# Substitutions in a minibinder against a DUF4124 domain-containing protein

The starting design is a three-helix minibinder of 78 residues that rests its first helix along a helix of its target, a DUF4124 domain-containing protein from Pseudomonadaceae.

Target sequence: MRWFPVIWLLASLAGHAHAEIYRWVDDQGRVHFSQRPQPGSEVVVVKPQVIERDAQTRQSEENLRRIMEVRQTERDEEKALRLEQRKRQQLECDRMGKQLAQFDRRMYWYEEDASGKKVEVDTRRVQERRAEIQAMIRERC

Starting design: MDEIIFLILMDKFEDEIEENRDGVFEDEFDERAAHHVISKLNENGINYERTPEAVEYFMLLIRGVLDPYVEELKKEAQ

The two are predicted to dock like this:
């Protein structure tokens, strides 16, 4: 009887360490668990309460796995949609920024009349359009 | 089991895990996560008695699952 714990400990050390848990009781009777081996510890092969893995248990595990995979896919799709929306918003903000920059580069603006001739646009209309773009940038960006 | 645990954790704690990609979690996180995993398993017919020993077992399993994942998140943040 006095040698039995030592023999059991030596046999247990042959197991797969990083898939196993070590259990020991300290001098005060407290139980400890760790992934690190230490003197006096025993390897605990921790199995689910349903160790036998009968067909019903395997079915429950597969059903849960499938449910959780569906939920993760739904989260990933939602994240992808949000990312796409942010990319689209960034592209629109960049486009509006380029439009705004054109007002700084051009002194005069022209439009075509019914005959295709270019006619200078009223400066007030140019400033109103510029202000409208600035307001849209402030609101959407 | 490790896959199921990982999926359960991502379903509820994904944002918290990714916000703590430096690997520093709140002291109670492992215990909260263990209780949640046990509850989800029980709700789906994989019955575990909720004992202090079971909670500690799942806390250790959760660390084994999350630590490699957090290390991958650290690499991606660089």
């Amino acid at each position: 009887m006095r040698w039995f714990p030592v023999i059991w400990l030596l046999a247990s050390l042959a197991g797969h360490a990083h898939a196993e848990i070590y259990r020991w009781v300290d001098d005060q009777g407290r139980v400890h668990f760790s992934q690190r081996p230490q003197p006096g510890s025993e390897v605990v092969v921790v199995k689910p309460q349903v160790i036998e893995r009968d067909a019903q248990t395997r079915q429950s595990e597969e059903n849960l796995r499938r449910i959780m995979e569906v939920r993760q896919t739904e989260r990933d799709e939602e994240k992808a949609l949000r990312l796409e929306q942010r990319k689209r918003q960034q592209l629109e903000c960049d486009r509006m920024g380029k439009q705004l920059a054109q007002f700084d580069r051009r002194m005069y603006w022209y439009e075509e009349d019914a005959s295709g001739k270019k006619v200078e646009v009223d400066t007030r209309r140019v400033q109103e359009r510029r202000a409208e773009i600035q307001a849209m940038i402030r609101e959407r960006c | 089991m490790d896959e199921i645990i990982f999926l359960i954790l991502m379903d509820k704690f994904e944002d918290e895990i990714e916000e703590n990609r430096d690997g520093v979690f709140e002291d109670e996180f492992d215990e909260r996560a263990a209780h949640h995993v046990i509850s989800k398993l029980n709700e789906n017919g994989i019955n575990y008695e909720r004992t202090p020993e079971a909670v500690e077992y799942f806390m250790l399993l959760i660390r084994g699952v999350l630590d490699p994942y957090v290390e991958e998140l650290k690499k991606e943040a660089q």

All structures and effects here are computed predictions, assessed at the interface rather than measured.

On helix 1, binder I4, L7 and I8 cover a patch around target L64 and M68, while binder D11, E14 and D15 form salt bridges among target R71, R75 and K79. Binder I46, in a loop, lies against target S60 and E61, and helix 3 reaches target I21 and V46. Substituted positions always belong to the binder.

## N47H, A54T and D67F

Together, N to H at position 47, A to T at position 54 and D to F at position 67 are predicted to strengthen binding. None of the original residues holds a lasting target contact, nor do H47 in a loop and T54 on helix 3. F67, also on helix 3, packs against target Q35 and R36, and the binder shifts, bringing its R63 onto target F33. The new ring is a plausible cause, though it is not tested alone. All three substitutions are carried forward.

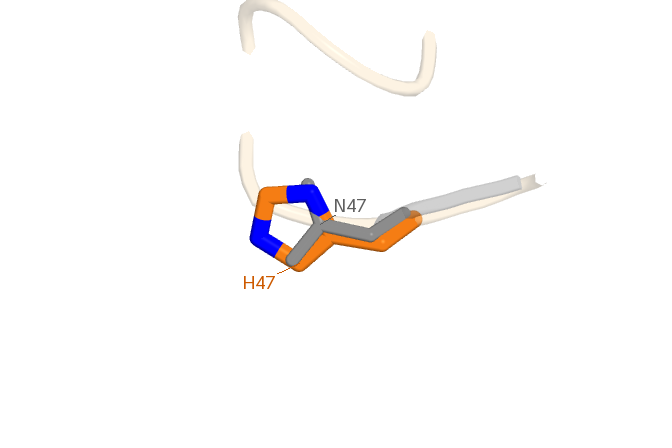
N to H at position 47, with no target residue near enough to draw; close-ups show old side chains gray, new ones orange and target residues blue. These views use one predicted model apiece and draw its polar contacts as dashes; the text follows the consensus of the predictions, so the two can differ.

## F6L, L7D and I46L

F to L at position 6, L to D at position 7 and I to L at position 46 are predicted to weaken binding greatly. In the best design so far, F6 touches target V6, L10 and L13, L7 touches target L10, M68, E69 and Q72, and I46 meets target S60 and E61. The variant has no reliable pose, so a penalty for placing aspartate beside target E69 is only an inference.

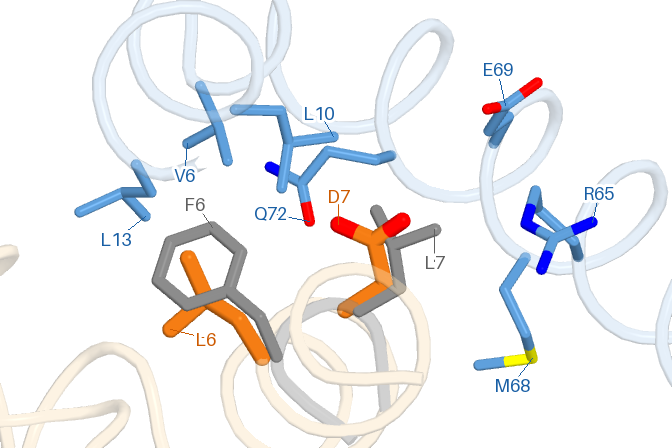
L to D at position 7 and F to L at position 6, near target L10, M68 and E69.

## F6L and L7N

A large loss of binding is predicted for F to L at position 6 with L to N at position 7. Again the binder cannot be placed with confidence. Asparagine is uncharged, which suggests that reducing the hydrophobic surface of helix 1 is costly even without added charge.

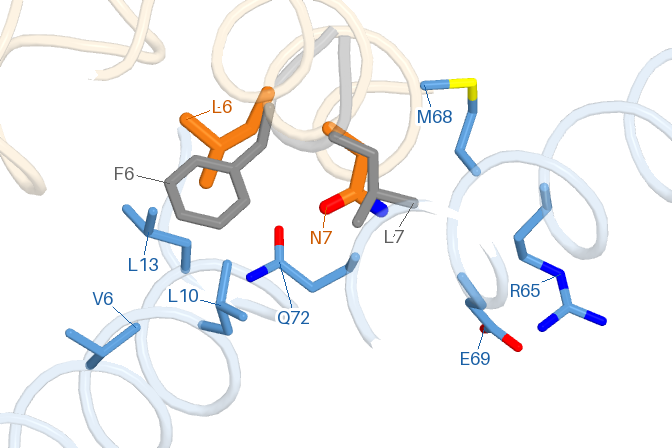
L to N at position 7 and F to L at position 6, near target L10, L13 and M68.

## I8M

I to M at position 8 is predicted to be deleterious. On helix 1, methionine keeps isoleucine's contact with target M68 and also reaches target L64, while binder Y57 leaves target P48. The stiffer, branched isoleucine may fit better despite its shorter reach.

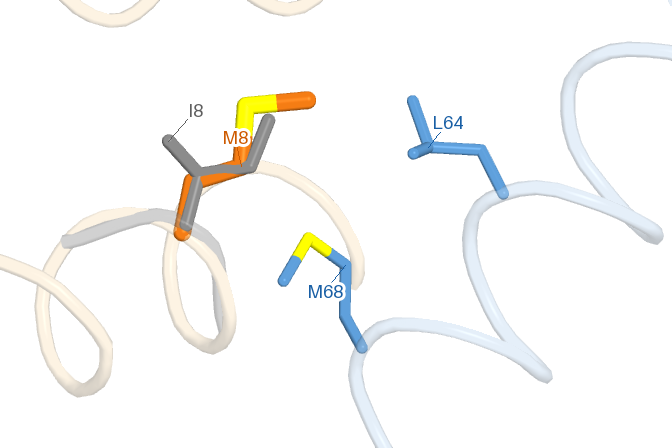
I to M at position 8, beside target L64 and M68.

## E3D and E18L

E to D at position 3 with E to L at position 18, both on helix 1, is predicted to be neutral. D3 preserves the salt bridge to target R65, whereas L18 gives up the one to target K79. New bridges from binder E28 and E56 to target R30 and R23 may compensate. Neither substitution is kept.

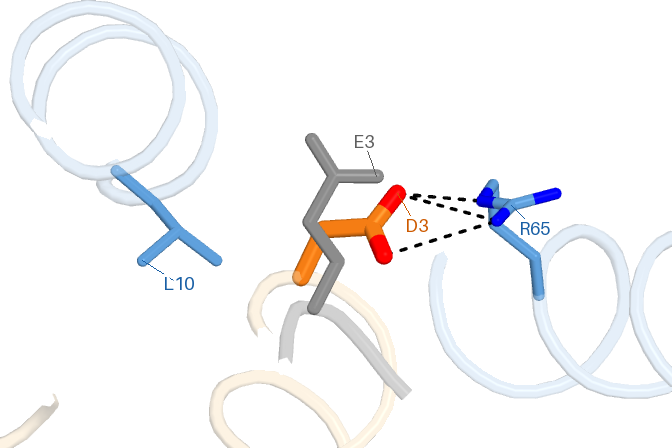
E to D at position 3, with target L10 and R65.

## D27A

D to A at position 27 is predicted to weaken binding. This helix 2 residue only grazes the region around target V31 in either form, so its own contacts explain little. The pose moves, however, separating binder Y57 from target P48 and binder L60 from target F33.

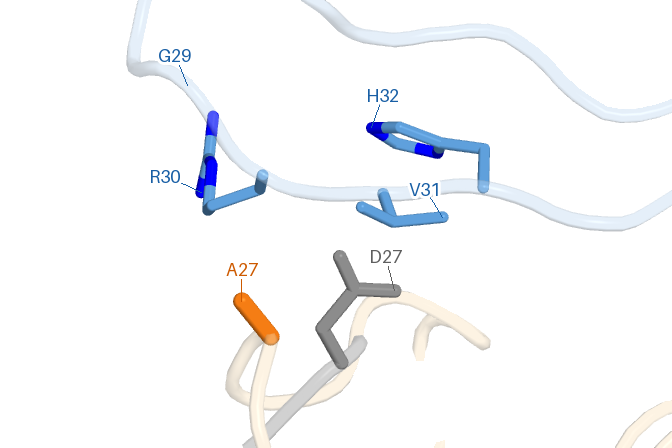
D to A at position 27, alongside target G29 to H32.

## F25Y

Predicted binding is essentially unchanged by F to Y at position 25, which is not adopted. The loop phenylalanine only brushes target F33, and tyrosine makes no persistent contact, so the added hydroxyl apparently finds no use.

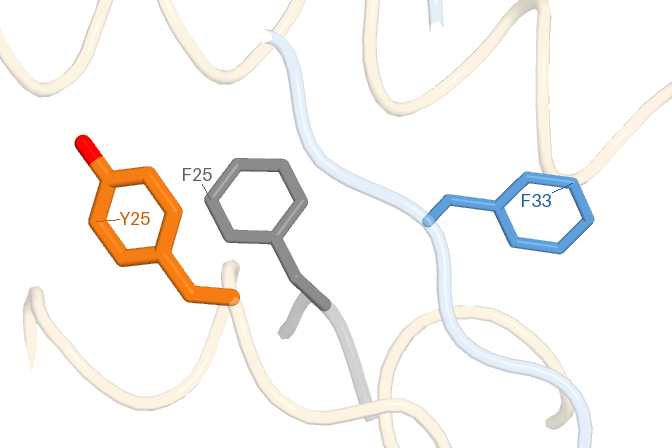
F to Y at position 25, near target F33.

## M1K, M10V and K40A

M to K at position 1, M to V at position 10 and K to A at position 40 are predicted to be strongly deleterious, leaving no dependable pose. Beforehand, M1 lightly touches target E61, M10 target V6, Q72 and R75, and K40 target L64 and M68. Such faint contacts do not explain the loss, although valine's low helix propensity might unsettle helix 1.

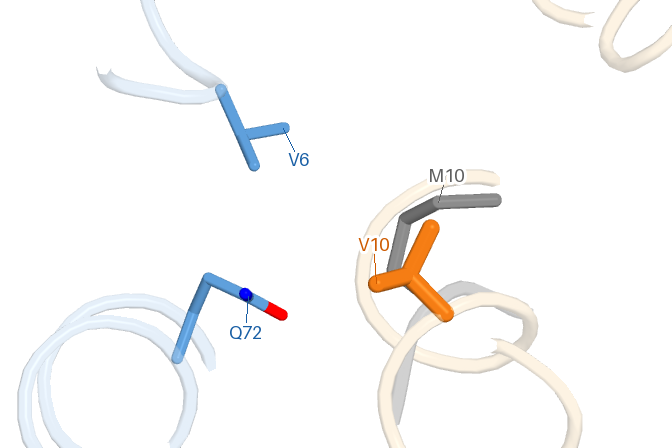
M to V at position 10, with target V6 and Q72.

## E14Q and G45H

E to Q at position 14 with G to H at position 45 makes little predicted difference and is set aside. On helix 1, glutamine exchanges salt bridges to target R75 and K79 for a hydrogen bond to that arginine, and keeps one to target Q72. Binder D15 picks up target K79, suggesting that neighbouring acids can cover for each other. Loop position 45 stays at the fringe of target S60.

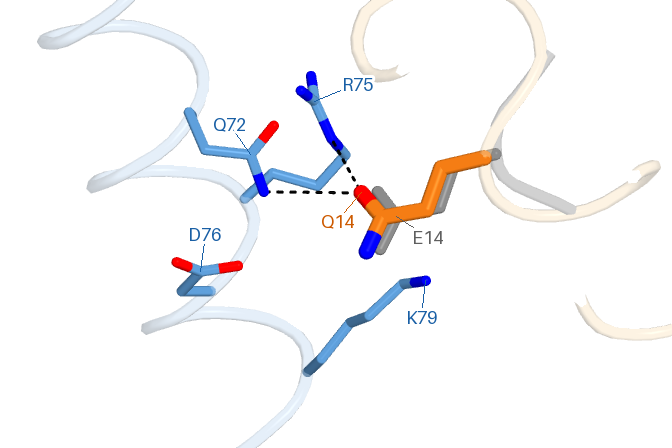
E to Q at position 14, among target Q72, R75, D76 and K79.

## E18I

E to I at position 18 is predicted to be neutral and is not retained. Isoleucine loses the salt bridge to target K79, and the shifted pose also parts binder D15 from target R75. As with leucine here, the helix 1 bridge appears dispensable, perhaps because water competes for exposed charges.

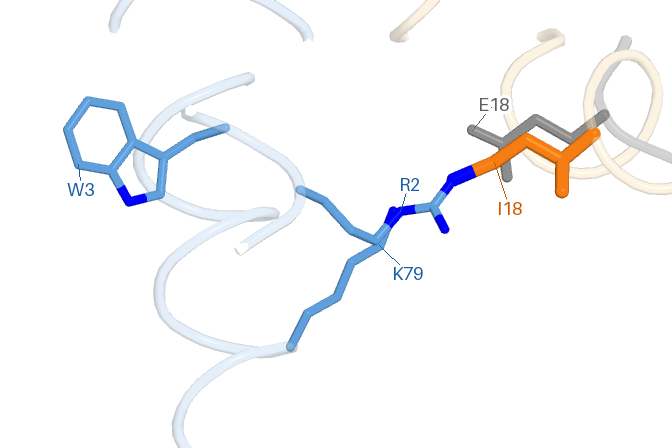
E to I at position 18, with target R2, W3 and K79.

## K40R, E56V and Y69M

Weaker binding is predicted for K to R at position 40, E to V at position 56 and Y to M at position 69. R40 loses lysine's slight contact with the target helix. On helix 3, V56 gains packing against target I21 and F33, and position 69 moves from target L9 to W3. The binder shifts and its I4 leaves target R65, but no single substitution can be blamed.

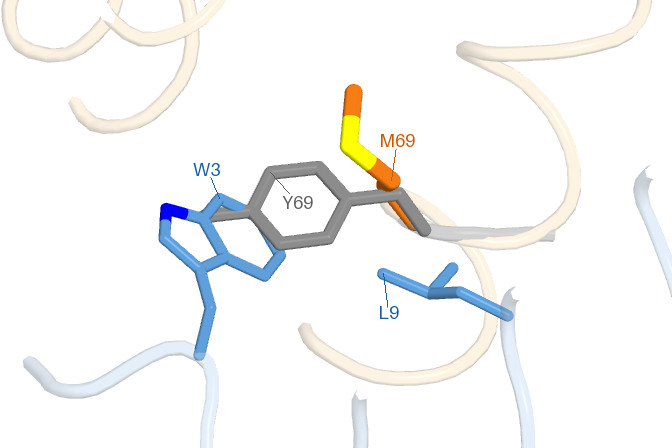
Y to M at position 69, near target W3 and L9.

## K40F

K to F at position 40, on helix 2, is predicted to weaken binding. The ring packs against target L64 and M68, which lysine scarcely reaches, but the pose changes and binder I4, L7 and D15 lose contacts with target R65, E69 and R75, respectively. Added bulk here may lever helix 1 out of place.

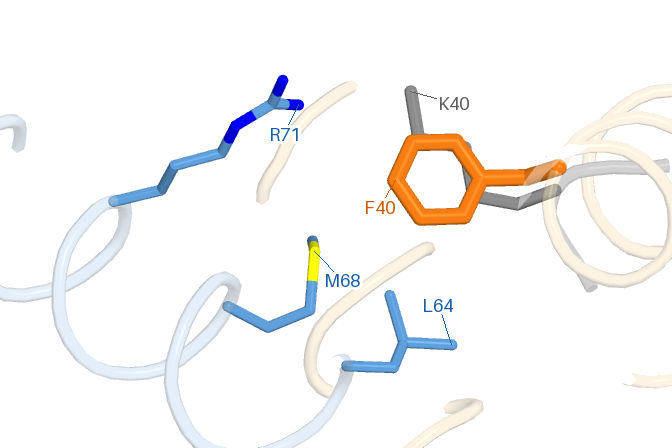
K to F at position 40, beside target L64, M68 and R71.

## D27A and R63A

D to A at position 27 with R to A at position 63 is predicted to be beneficial. On helix 3, R63 lies against target F33 and hydrogen-bonds to its backbone, whereas A63 meets target I21. A27 now rests on target H32, and binder M59 reaches target F33. Since A27 alone is unfavorable, the gain appears to depend on A63, perhaps because removing the long arginine lets the target strand settle closer. Both substitutions are carried forward.

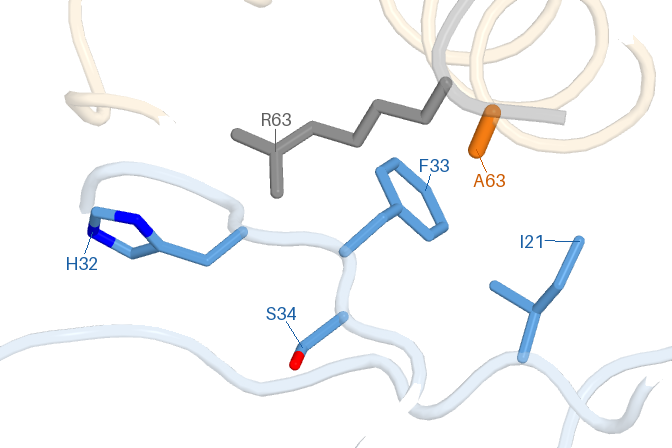
R to A at position 63, with target I21, H32, F33 and S34.

## G23I and L60D

Combining G to I at position 23 with L to D at position 60 is predicted to be deleterious. Loop position 23 loses only a glancing contact with target Q35. On helix 3, aspartate abandons leucine's packing against target I21, F33 and V46. A charge probably suits this hydrophobic patch poorly, though losing the flexible glycine may also matter.

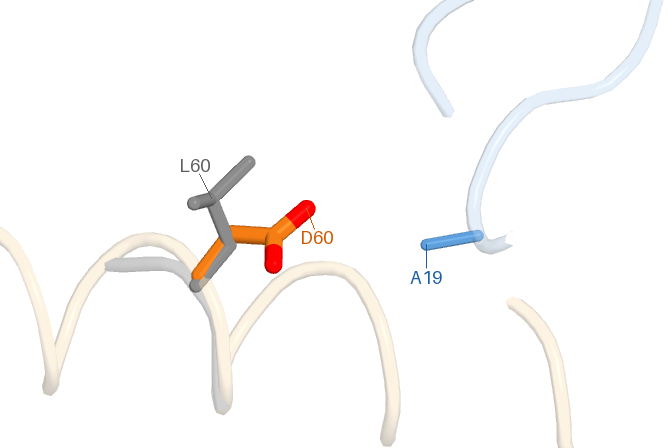
L to D at position 60, near target A19.

## F6K, L7D and I46L

F to K at position 6, L to D at position 7 and I to L at position 46 are predicted to weaken binding. K6 loses the ring's contacts with target V6, L10 and L13, and D7 retains only target M68. L46 keeps its neighbours and adds target T57, so the lost packing on helix 1 is the likelier cause.

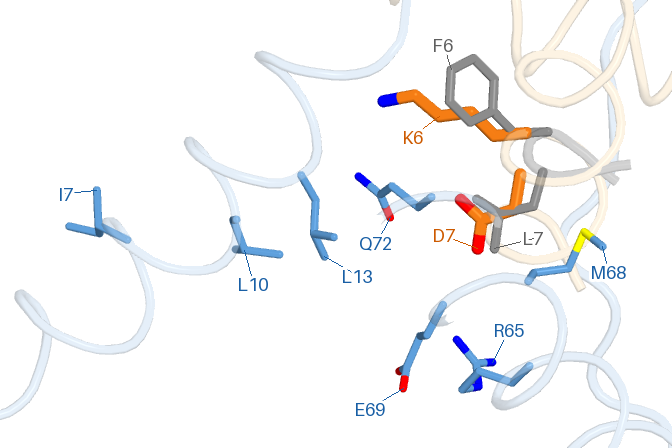
L to D at position 7 and F to K at position 6, near target L10, L13 and M68.

## I46H and Y69V

Predicted binding falls sharply with I to H at position 46 and Y to V at position 69. H46 keeps target E61 but loses target S60, while V69 keeps target L9 but loses target L13. The pose also moves, disturbing binder F6 and L7. Either the polar ring in the loop or the shorter side chain on helix 3 could be responsible.

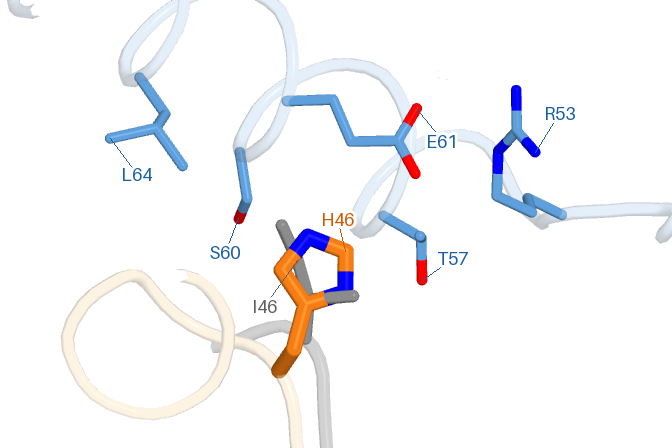
I to H at position 46, among target T57, S60, E61 and L64.

## D30L

D to L at position 30 is predicted to strengthen binding and is carried forward. On helix 2, aspartate hardly reaches target F33, whereas leucine packs against it. In the preceding loop, binder V24 gains contact with target H32, and binder F25 forms a backbone hydrogen bond with target F33. A nonpolar neighbour for the aromatic ring plausibly helps the loop pair with this strand.

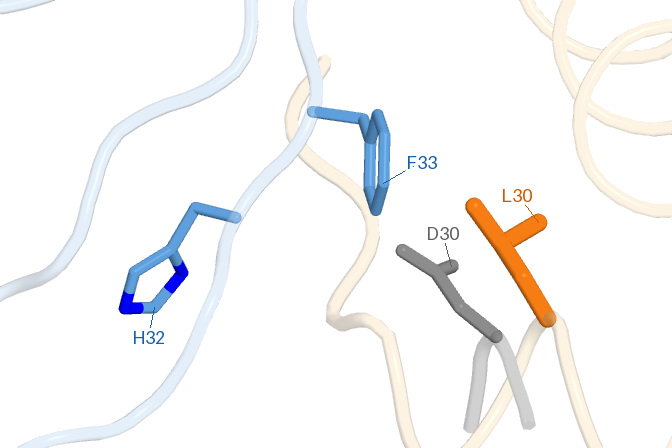
D to L at position 30, beside target H32 and F33.

## I46V and E72Q

I to V at position 46 with E to Q at position 72 is predicted to be neutral, and neither is kept. Valine maintains the contacts with target S60 and E61, so a smaller branched residue seems sufficient. Position 72, on helix 3, has no stable target contact in either form.

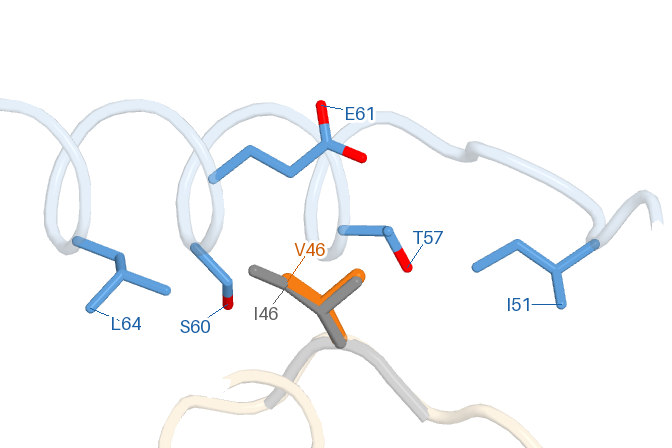
I to V at position 46, with target T57, S60 and E61.

## E26S and R50L

No appreciable change in binding is predicted for E to S at position 26 with R to L at position 50, both in loops. Serine trades packing against target H32 for light contact along that strand, and position 50 remains uninvolved. The best design so far stands.

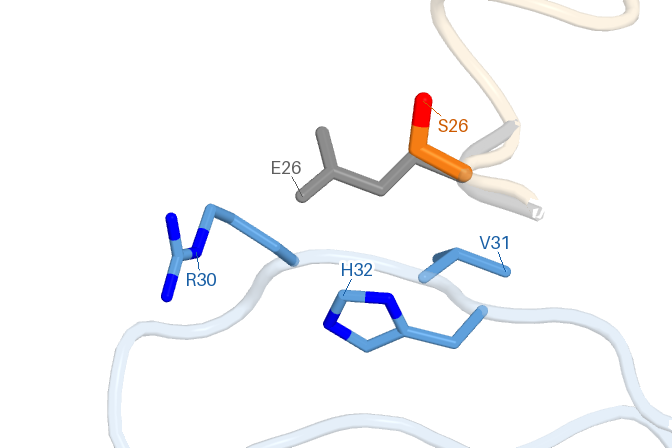
E to S at position 26, alongside target R30, V31 and H32.

## The retained substitutions and what the predictions favor

The best design overall combines H47, T54, F67, A27, A63 and L30. It is predicted to bind far more strongly than the starting design, with a confidently modelled interface.

Final design: MDEIIFLILMDKFEDEIEENRDGVFEAEFLERAAHHVISKLNENGIHYERTPETVEYFMLLIAGVLFPYVEELKKEAQ

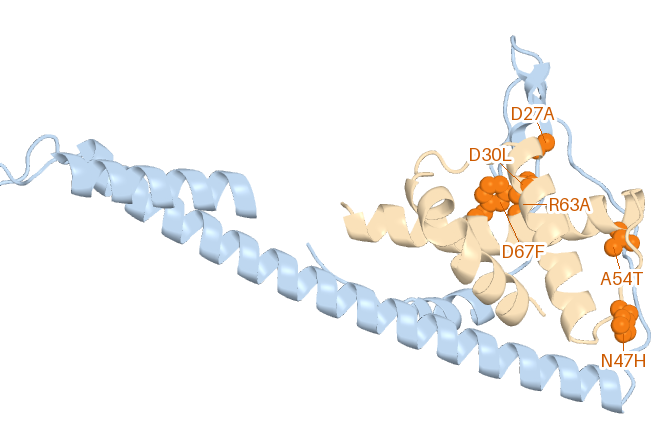
The final complex, with the target pale blue, the binder pale orange and side chains that differ from the start as orange spheres.

Along the target helix, the predictions favor hydrophobic binder residues I4, L7 and I8 around target L64 and M68, with isoleucine or valine at position 46. Binder D11 and E14 complement the basic stretch of target R71, R75 and K79, although glutamine appears tolerated at position 14 and position 18 needs no charge.

Around target I21 and F33, they favor a nonpolar binder surface: leucine at positions 30 and 60, methionine at 59, alanine at 63 together with alanine at 27, and probably phenylalanine at 67. Backbone hydrogen bonds from binder F25 and A27 complete the pairing with the target strand.

The predictions argue against methionine at position 8 and phenylalanine at 40, even though both add local packing. On the less direct evidence of combined substitutions, they also disfavor replacing F6 or placing polar side chains at positions 7, 46 and 60.